Target: HTH marR-type domain-containing protein

Target sequence: MSFQQQMPTAVQSDGFMAGYLDALSLVERLHRLLLDVIKDEFERIGVLEINAVQALLLFNVGDNEVTAGELKTRGYYQGSNVSYNLKKLVEMDYMHHQRCEIDRRSVRVRLTQKGRGIHDVVAGLFERHAEGLQSRGVISHDGIDQITGALRRVERYWSDQIRYIY

Starting binder sequence: MDYFEELFERFLRRLEEVFGEFSEEKKENIRFDFVLYIDDNYPDIDDEELFRRFNFDGYTAEEIIDFVRRMLEHHGQTLEDLLQ

Computed backbone of the complex, before any changes:
Amino acid sequence: MSFQQQMPTAVQSDGFMAGYLDALSLVERLHRLLLDVIKDEFERIGVLEINAVQALLLFNVGDNEVTAGELKTRGYYQGSNVSYNLKKLVEMDYMHHQRCEIDRRSVRVRLTQKGRGIHDVVAGLFERHAEGLQSRGVISHDGIDQITGALRRVERYWSDQIRYIY
Amino acid sequence: MDYFEELFERFLRRLEEVFGEFSEEKKENIRFDFVLYIDDNYPDIDDEELFRRFNFDGYTAEEIIDFVRRMLEHHGQTLEDLLQ
Repeated sequence: MSFQQQMPTAVQSDGFMAGYLDALSLVERLHRLLLDVIKDEFERIGVLEINAVQALLLFNVGDNEVTAGELKTRGYYQGSNVSYNLKKLVEMDYMHHQRCEIDRRSVRVRLTQKGRGIHDVVAGLFERHAEGLQSRGVISHDGIDQITGALRRVERYWSDQIRYIY
Repeated sequence: MDYFEELFERFLRRLEEVFGEFSEEKKENIRFDFVLYIDDNYPDIDDEELFRRFNFDGYTAEEIIDFVRRMLEHHGQTLEDLLQ
């Protein structure tokens, strides 16, 4: 989603606000493009039962055993969307679930062998894209480090703003 | 008392009274659905309060059906999906 109306520059005469709004718009568009790229790959290989959000969830779980709560805090998913997608992935035999011995109100999940297959497709796609971005000179090694550093700082700032609300 | 375990066991018992016995695998899947539903909708309510709030032994069959339908809808499913 893009901003239809630019913030008035008369209120902020420097370019920081304009750049910040542009960054916000880019984050939204890039996330949408990432989902489309994943969807296109899965359509190309003929795996039509899984969507991009679900594929990313499997990728992010990886070889780990995690709780639904941990997945929610990673920022890839909104609360009810996590539960919905975990349920669908279990039904399709991409994930196993089991009781959490320590916290009965928690559920632990991990990938099945079938789920690892999906994980590997996404991992391969990301590897090819990372190689392409670097080899074609789209982003330098230093450039990617600068991007990740800046994004981590913004993430920390936004996280701090949320804590004041409770 | 483990209030959350007792709560689920009462829910499951009532559900089986309405729909018939479930396989062990389906019982575990129902537990998975129940835990996720409670965590999503009542994250700040402790187990004892949940137990008092959800008196499943006092529910009519229609109320049990209504609850499970809402739980399944939360996960994008129907009663038909459960009974298969």

All structures and binding effects described here come from computation, not from measurement.

## Candidate 1

What happens when the binder takes F4R in helix 1 and F32I in helix 2?

Result: The pair is predicted to be strongly deleterious. In the starting design, binder Phe4 rests against target Arg104 and Arg105, while binder Phe32 nestles among target Lys87, Val90, His97 and Val107. The mutant cannot be placed reliably on the target. Plausibly, the new arginine is repelled and isoleucine fills less space than the ring. The start remains the working design.

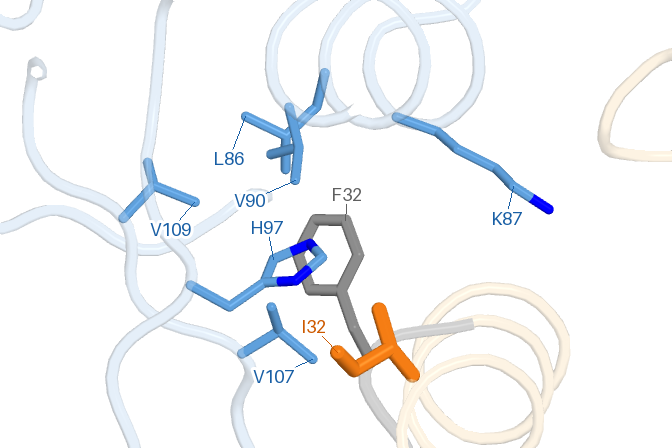
F32I is shown among target Leu86, Lys87, Val90, His97 and Val107, with the old side chain gray, the new one orange and target residues blue. Each close-up shows one of several predicted models, with close polar atoms joined by dashes; the text counts only contacts that most of the models share.

## Candidate 2

How do E28Y and V35T, both in helix 2, affect the complex?

Result: Predicted affinity decreases sharply. Binder Glu28 normally forms a salt bridge with target Arg99, and binder Val35 lies against target Arg105, Ser106 and Val107. No dependable bound structure emerges, but tyrosine removes a charge and threonine brings a hydroxyl into a packed site, so either could be costly.

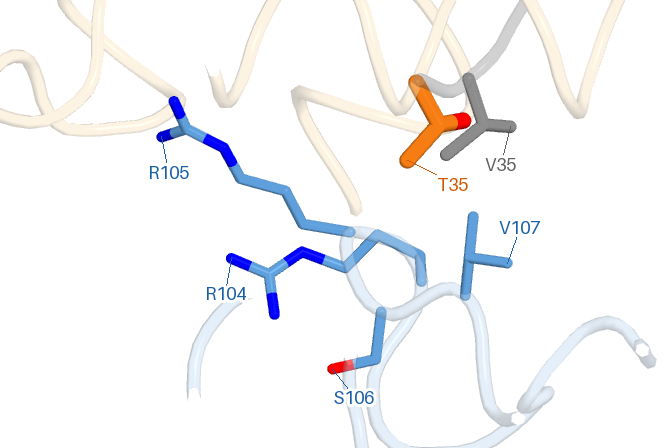
V35T is shown beside target Arg104, Arg105, Ser106 and Val107.

## Candidate 3

What follows from F4W in helix 1 with D40N in helix 2?

Result: This candidate underperforms in silico. Binder Trp4 keeps the contacts with target Arg104 and Arg105 and adds a hydrogen bond to the Arg104 backbone. Binder Asn40, however, gives up the aspartate's salt bridge to target Lys72 and its hydrogen bond to target Ser83. That loss may outweigh anything the larger ring offers.

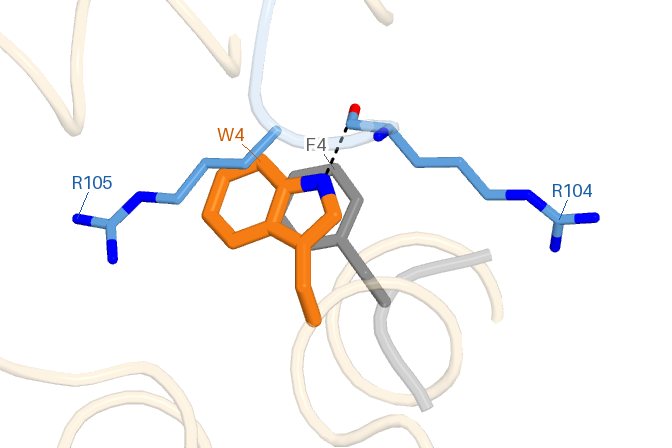
F4W appears with target Arg104 and Arg105.

## Candidate 4

How does the binder fare with E5G in helix 1 and F32E in helix 2?

Result: The combination is computed to be unfavorable. Binder Gly5 loses the salt bridge to target Arg104. Binder Glu32 hydrogen-bonds to target His97 and still meets Val107, but no longer covers Lys87 or Val90. Nearby contacts rearrange: binder Glu9 pairs with target Arg104, while binder Asp2 and Glu28 lose their salt bridges. A carboxylate probably substitutes poorly for a ring on this partly nonpolar surface.

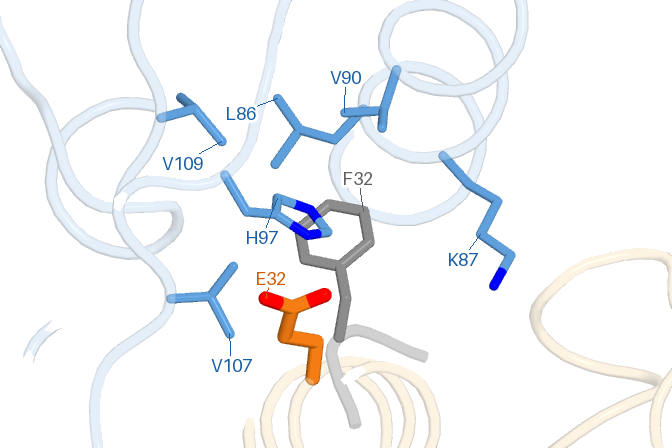
F32E is shown among target Lys87, Val90, His97 and Val107.

## Candidate 5

What is the effect of Y42Q in a loop and H75R in helix 4?

Result: The mutations are predicted to destabilize the complex. Binder position 42 keeps its hydrogen bond to target Arg105, which it makes through the backbone. Binder Arg75 leans on target Lys87, which histidine only grazed. Bringing positive charge to a lysine may be the cost, although losing the tyrosine ring could also affect the binder's fold.

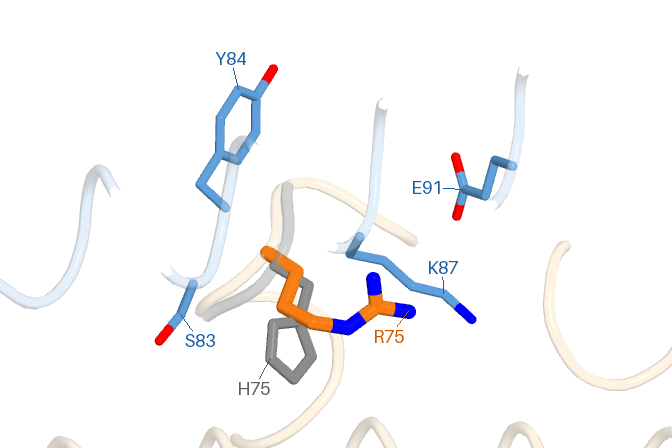
H75R appears near target Ser83, Tyr84, Lys87 and Glu91.

## Candidate 6

What do R31G in helix 2 and D46W in a loop do together?

Result: Predicted affinity decreases. In the working design, binder Arg31 lies against target Arg99 despite their like charges, and binder Asp46 only skims target Arg105. The mutant's placement is too uncertain to read contacts from. Glycine would remove the repulsion, but it also removes the packing and may loosen the helix.

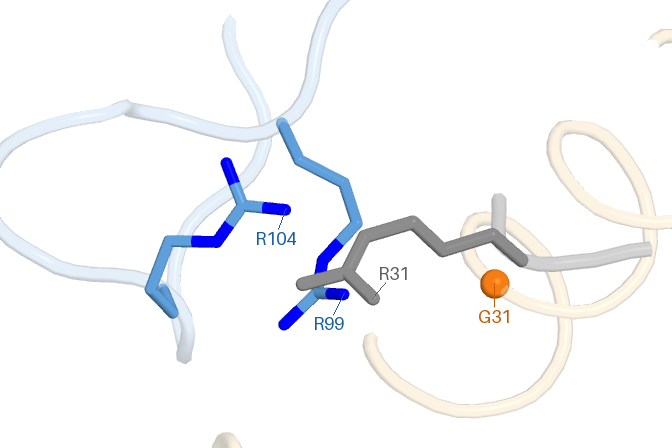
R31G is shown with target Arg99 and Arg104.

## Candidate 7

How does R31P in helix 2 combine with the loop mutation Q77Y?

Result: The pair is predicted to be deleterious. Binder Tyr77 preserves the hydrogen bond to target Glu91 and adds contact with Lys87. Binder Pro31 has no lasting contact with the target, and its neighbors Glu28 and Asn29 lose their links to target Arg99 and His97. This pattern suggests that proline distorts the helix.

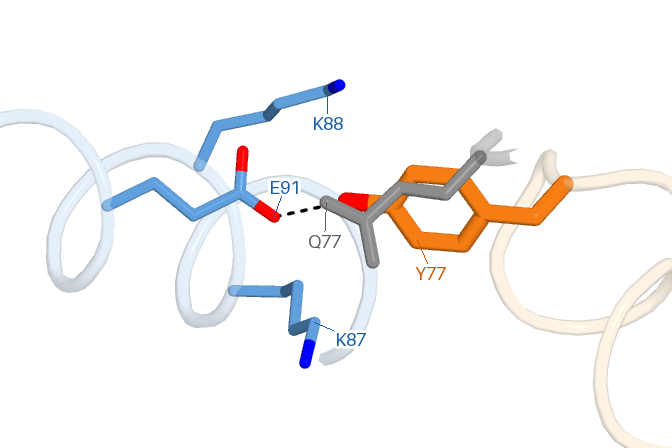
Q77Y appears beside target Lys87, Lys88 and Glu91.

## Candidate 8

What comes of D2P near the N-terminus and L36G in helix 2?

Result: They are computed to be highly unfavorable. Binder Asp2 ordinarily forms a salt bridge with target Arg104, and binder Leu36 sits against target Ser83. The prediction settles on no clear binding arrangement for the mutant. Proline cannot supply the charge, and glycine likely leaves both a gap and a more flexible helix.

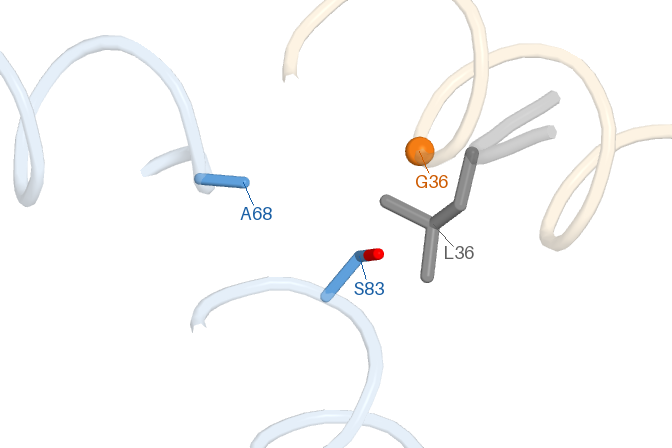
L36G is shown with target Ala68 and Ser83.

## Candidate 9

How does the complex respond to N29D in helix 2 and H75Y in helix 4?

Result: Predicted affinity increases, and both mutations enter the working design. Binder Asp29 retains the hydrogen bond to target His97 and adds negative charge facing a basic surface. Binder Tyr75 settles against target Ser83 and Lys87, where histidine made only glancing contact. Fuller packing is a plausible reason, but either mutation could contribute.

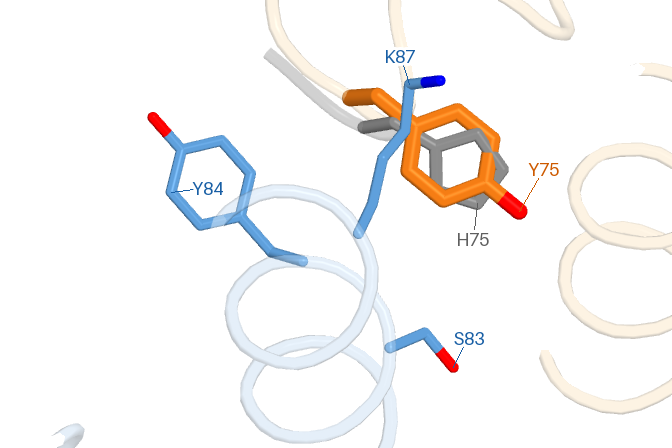
H75Y appears with target Ser83, Tyr84 and Lys87.

## Candidate 10

What happens with V35S and D40N, both in helix 2?

Result: The candidate underperforms the new working design in silico. Binder Ser35 only brushes the target stretch that valine pressed against. Binder Asn40 trades its bonds to target Lys72 and Ser83 for a hydrogen bond to the Ser80 backbone. Binder Asp29, Phe32 and Leu36 also lose contacts, and gains elsewhere, such as binder Asp39 meeting target Arg105, apparently do not compensate.

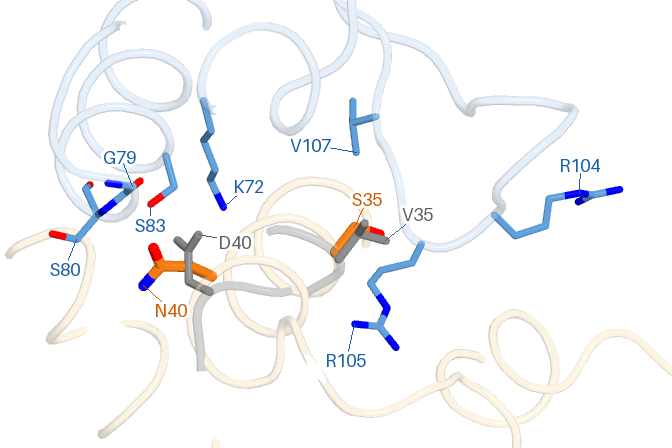
D40N and V35S are shown with target Lys72, Ser80, Ser83, Arg105 and Val107.

## Candidate 11

What if helix 2 carries V35M and I38Q?

Result: The mutations are predicted to destabilize the complex severely. Binder Val35 fits against target Arg105, Ser106 and Val107, whereas binder Ile38 scarcely reaches Arg105. With no trustworthy model of the mutant complex, the cause is uncertain. Methionine may be too long for the site, or glutamine may disturb the binder's own packing.

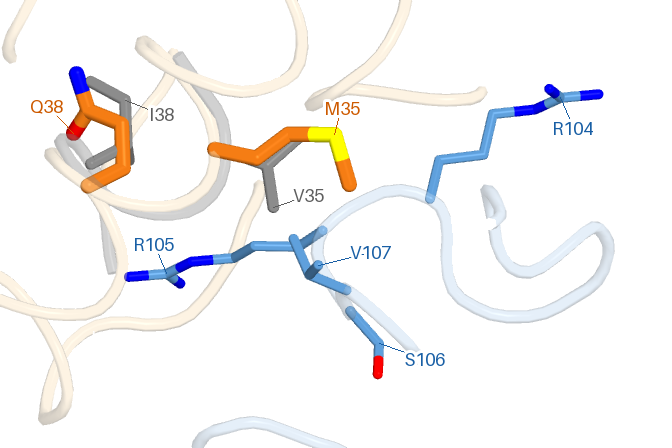
V35M and I38Q appear beside target Arg104, Arg105, Ser106 and Val107.

## Candidate 12

What is the effect of D46S in a loop and Y75M in helix 4?

Result: The pair is predicted to be beneficial, and both are carried forward. Binder Ser46 remains at the fringe of target Arg105, and binder Met75 keeps tyrosine's contacts with target Ser83 and Lys87. Next door, the backbone of binder Gly76 gains a hydrogen bond to target Lys88. Flexible methionine may let this loop approach, though its effect is not isolated.

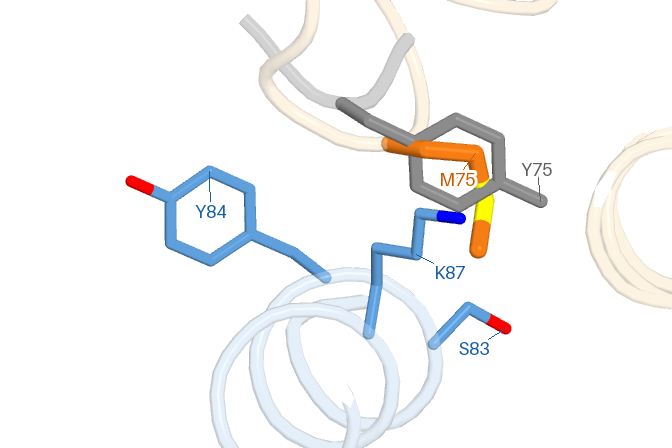
Y75M is shown near target Ser83, Tyr84 and Lys87.

## Candidate 13

How do D29E and V35S in helix 2 compare with the working design?

Result: They are computed to be unfavorable. The longer binder Glu29 keeps the charge but loses the hydrogen bond to target His97. Binder Ser35 again gives up valine's close fit. Target Arg105 gains a salt bridge with binder Asp39 but loses packing with binder Asp47 and Leu50. Side-chain size may matter at both mutated positions.

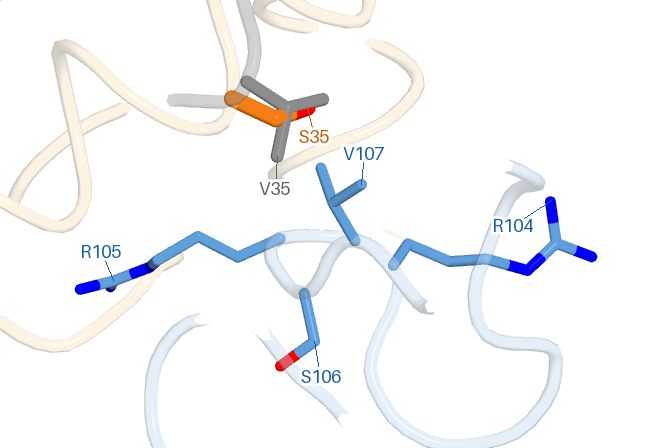
V35S appears with target Arg104, Arg105, Ser106 and Val107.

## Candidate 14

What follows from L36V in helix 2 and I45F in the next loop?

Result: Predicted affinity decreases steeply. Binder Val36 still meets target Ser83 but no longer reaches Val107, and binder Met75 loses its contact with Ser83. Binder Phe45 retains the backbone hydrogen bond to target Arg105. These modest changes do not fully explain so large a drop.

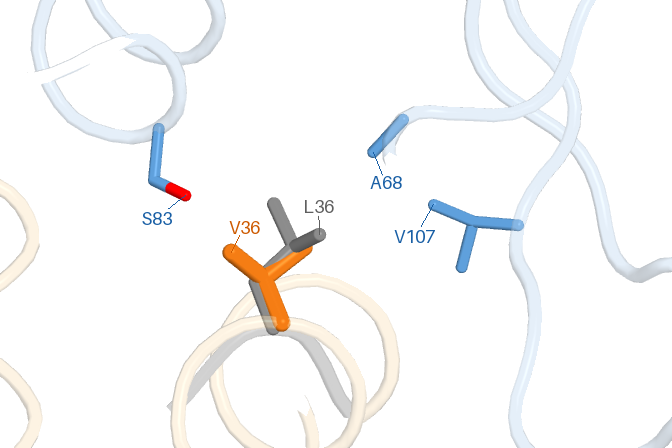
L36V is shown with target Ala68, Ser83 and Val107.

## Candidate 15

How does the binder fare with D2E near the N-terminus and D33P in helix 2?

Result: It underperforms by a wide margin in silico. Binder Glu2 loses the salt bridge to target Arg104. Binder Pro33 still touches target Lys87 but cannot pair with its charge, and binder Asp29 lets go of target His97. Lost charge pairing and a strained helix likely outweigh new hydrogen bonds from binder Arg31 and Gln77.

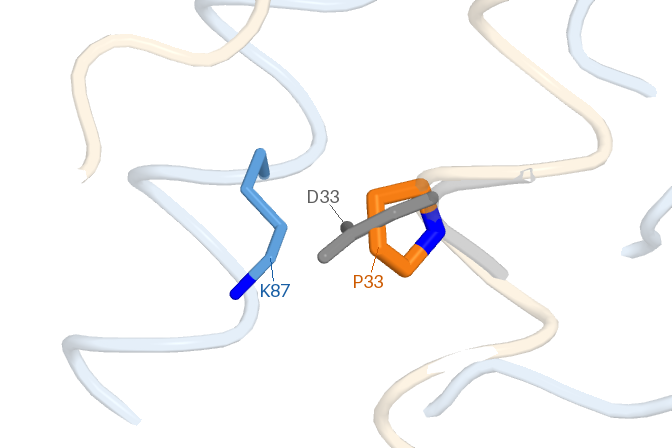
D33P appears beside target Lys87.

## Candidate 16

What do R31H in helix 2 and Q77L in a loop do together?

Result: They are predicted to stabilize the complex, and both join the working design. Binder His31 stays against target Arg99 without arginine's like charge. Binder Leu77 gives up the hydrogen bond to target Glu91 and close contact with Lys87, while binder Asp39 gains a salt bridge to target Arg105. Relieving repulsion while preserving packing and the helix may explain the gain.

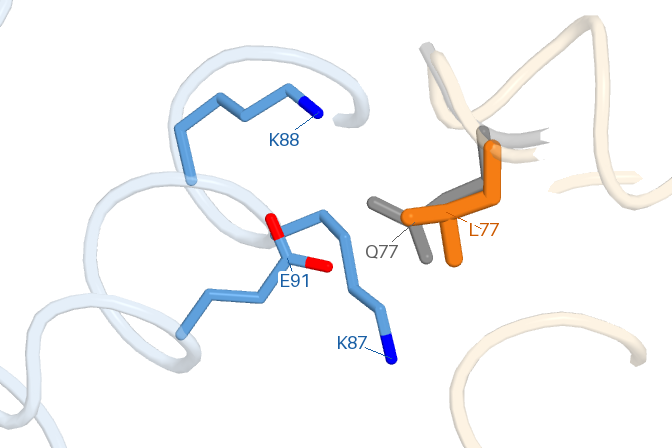
Q77L is shown near target Lys87, Lys88 and Glu91.

## Candidate 17

What happens when helix 2 takes D29T and H31F?

Result: The pair is predicted to be strongly deleterious. Binder Thr29 loses the hydrogen bond to target His97. Binder Phe31 contacts target Val107 as well as Arg99, but binder Leu36 loses Val107, and binder Val35 and Asp39 lose interactions with target Arg105. The bulkier ring may displace its neighbors from the target.

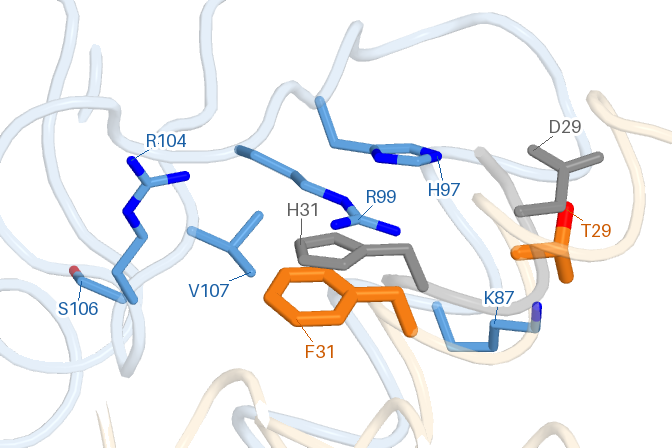
H31F and D29T appear with target Lys87, His97, Arg99 and Val107.

## Candidate 18

How does F4A in helix 1 combine with the loop mutation G76N?

Result: The combination is computed to be very unfavorable. Binder Ala4 still contacts target Arg104 and Arg105, though it offers far less surface than a ring. Binder Asn76 meets target Tyr84 but loses the backbone hydrogen bond to Lys88, perhaps because that bond needs a loop shape that glycine adopts more easily. Neither mutation is kept.

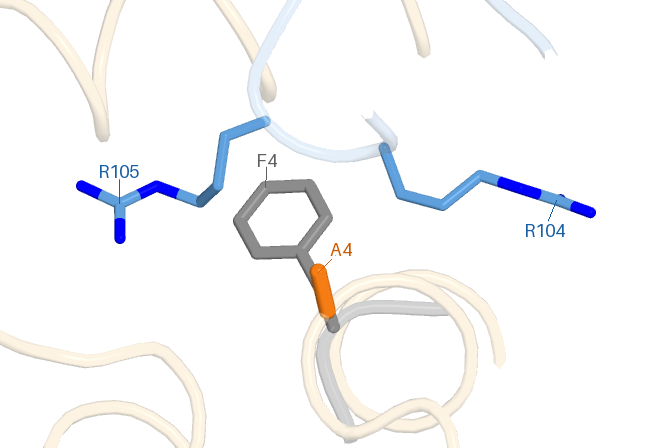
F4A is shown beside target Arg104 and Arg105.

## The resulting design

The best design overall is candidate 16, which far outperforms the start in silico and has a well-defined predicted interface. It differs from the start by N29D, R31H, D46S, H75M and Q77L.

Final binder sequence: MDYFEELFERFLRRLEEVFGEFSEEKKEDIHFDFVLYIDDNYPDISDEELFRRFNFDGYTAEEIIDFVRRMLEHMGLTLEDLLQ

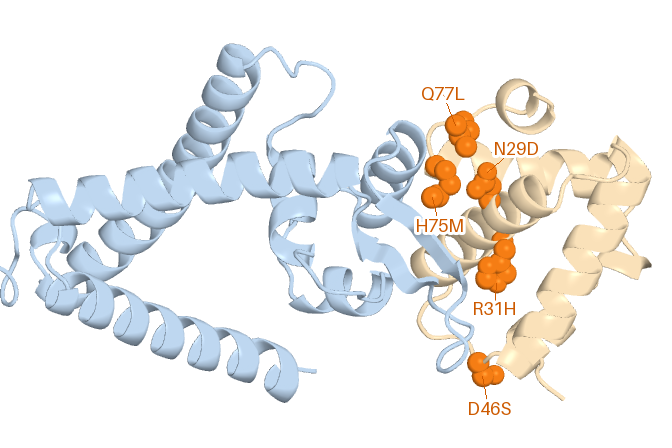
The whole final complex is shown with the target pale blue, the binder pale orange and the side chains that differ from the start as orange spheres.

## What this target wants

The predictions favor an acidic binder face around a closely fitted hydrophobic center. Because the mutations come in pairs, preferences at single positions are inferences.

Binder helix 2 carries the center. It favors aromatic Phe32 against target Leu86, Lys87, Val90, His97 and Val107, compact nonpolar Val35 against target Arg105 to Val107, and Leu36 long enough to span target Ser83 and Val107. In helix 1, binder Phe4 offers a flat ring to target Arg104 and Arg105.

Around these, the predictions favor binder carboxylates paired with the target's basic residues: Asp2 and Glu5 with Arg104, Glu28 with Arg99, Asp33 with Lys87, Asp39 and Asp40 with Lys72, and Asp39 and Asp47 with Arg105. They also favor a short hydrogen-bonding Asp29 by target His97, a largely neutral His31 by target Arg99, and an uncharged Met75 against target Ser83 and Lys87. The binder's backbone contributes through Tyr42 and Ile45 to target Arg105, and through Gly76 to target Lys88.

The predictions disfavor arginine facing the target's basic patches, proline or glycine in helix 2, removal of salt-bridging acids, and smaller or more polar side chains in the hydrophobic center. Extra bulk at binder positions 31 and 35 also accompanies large predicted losses.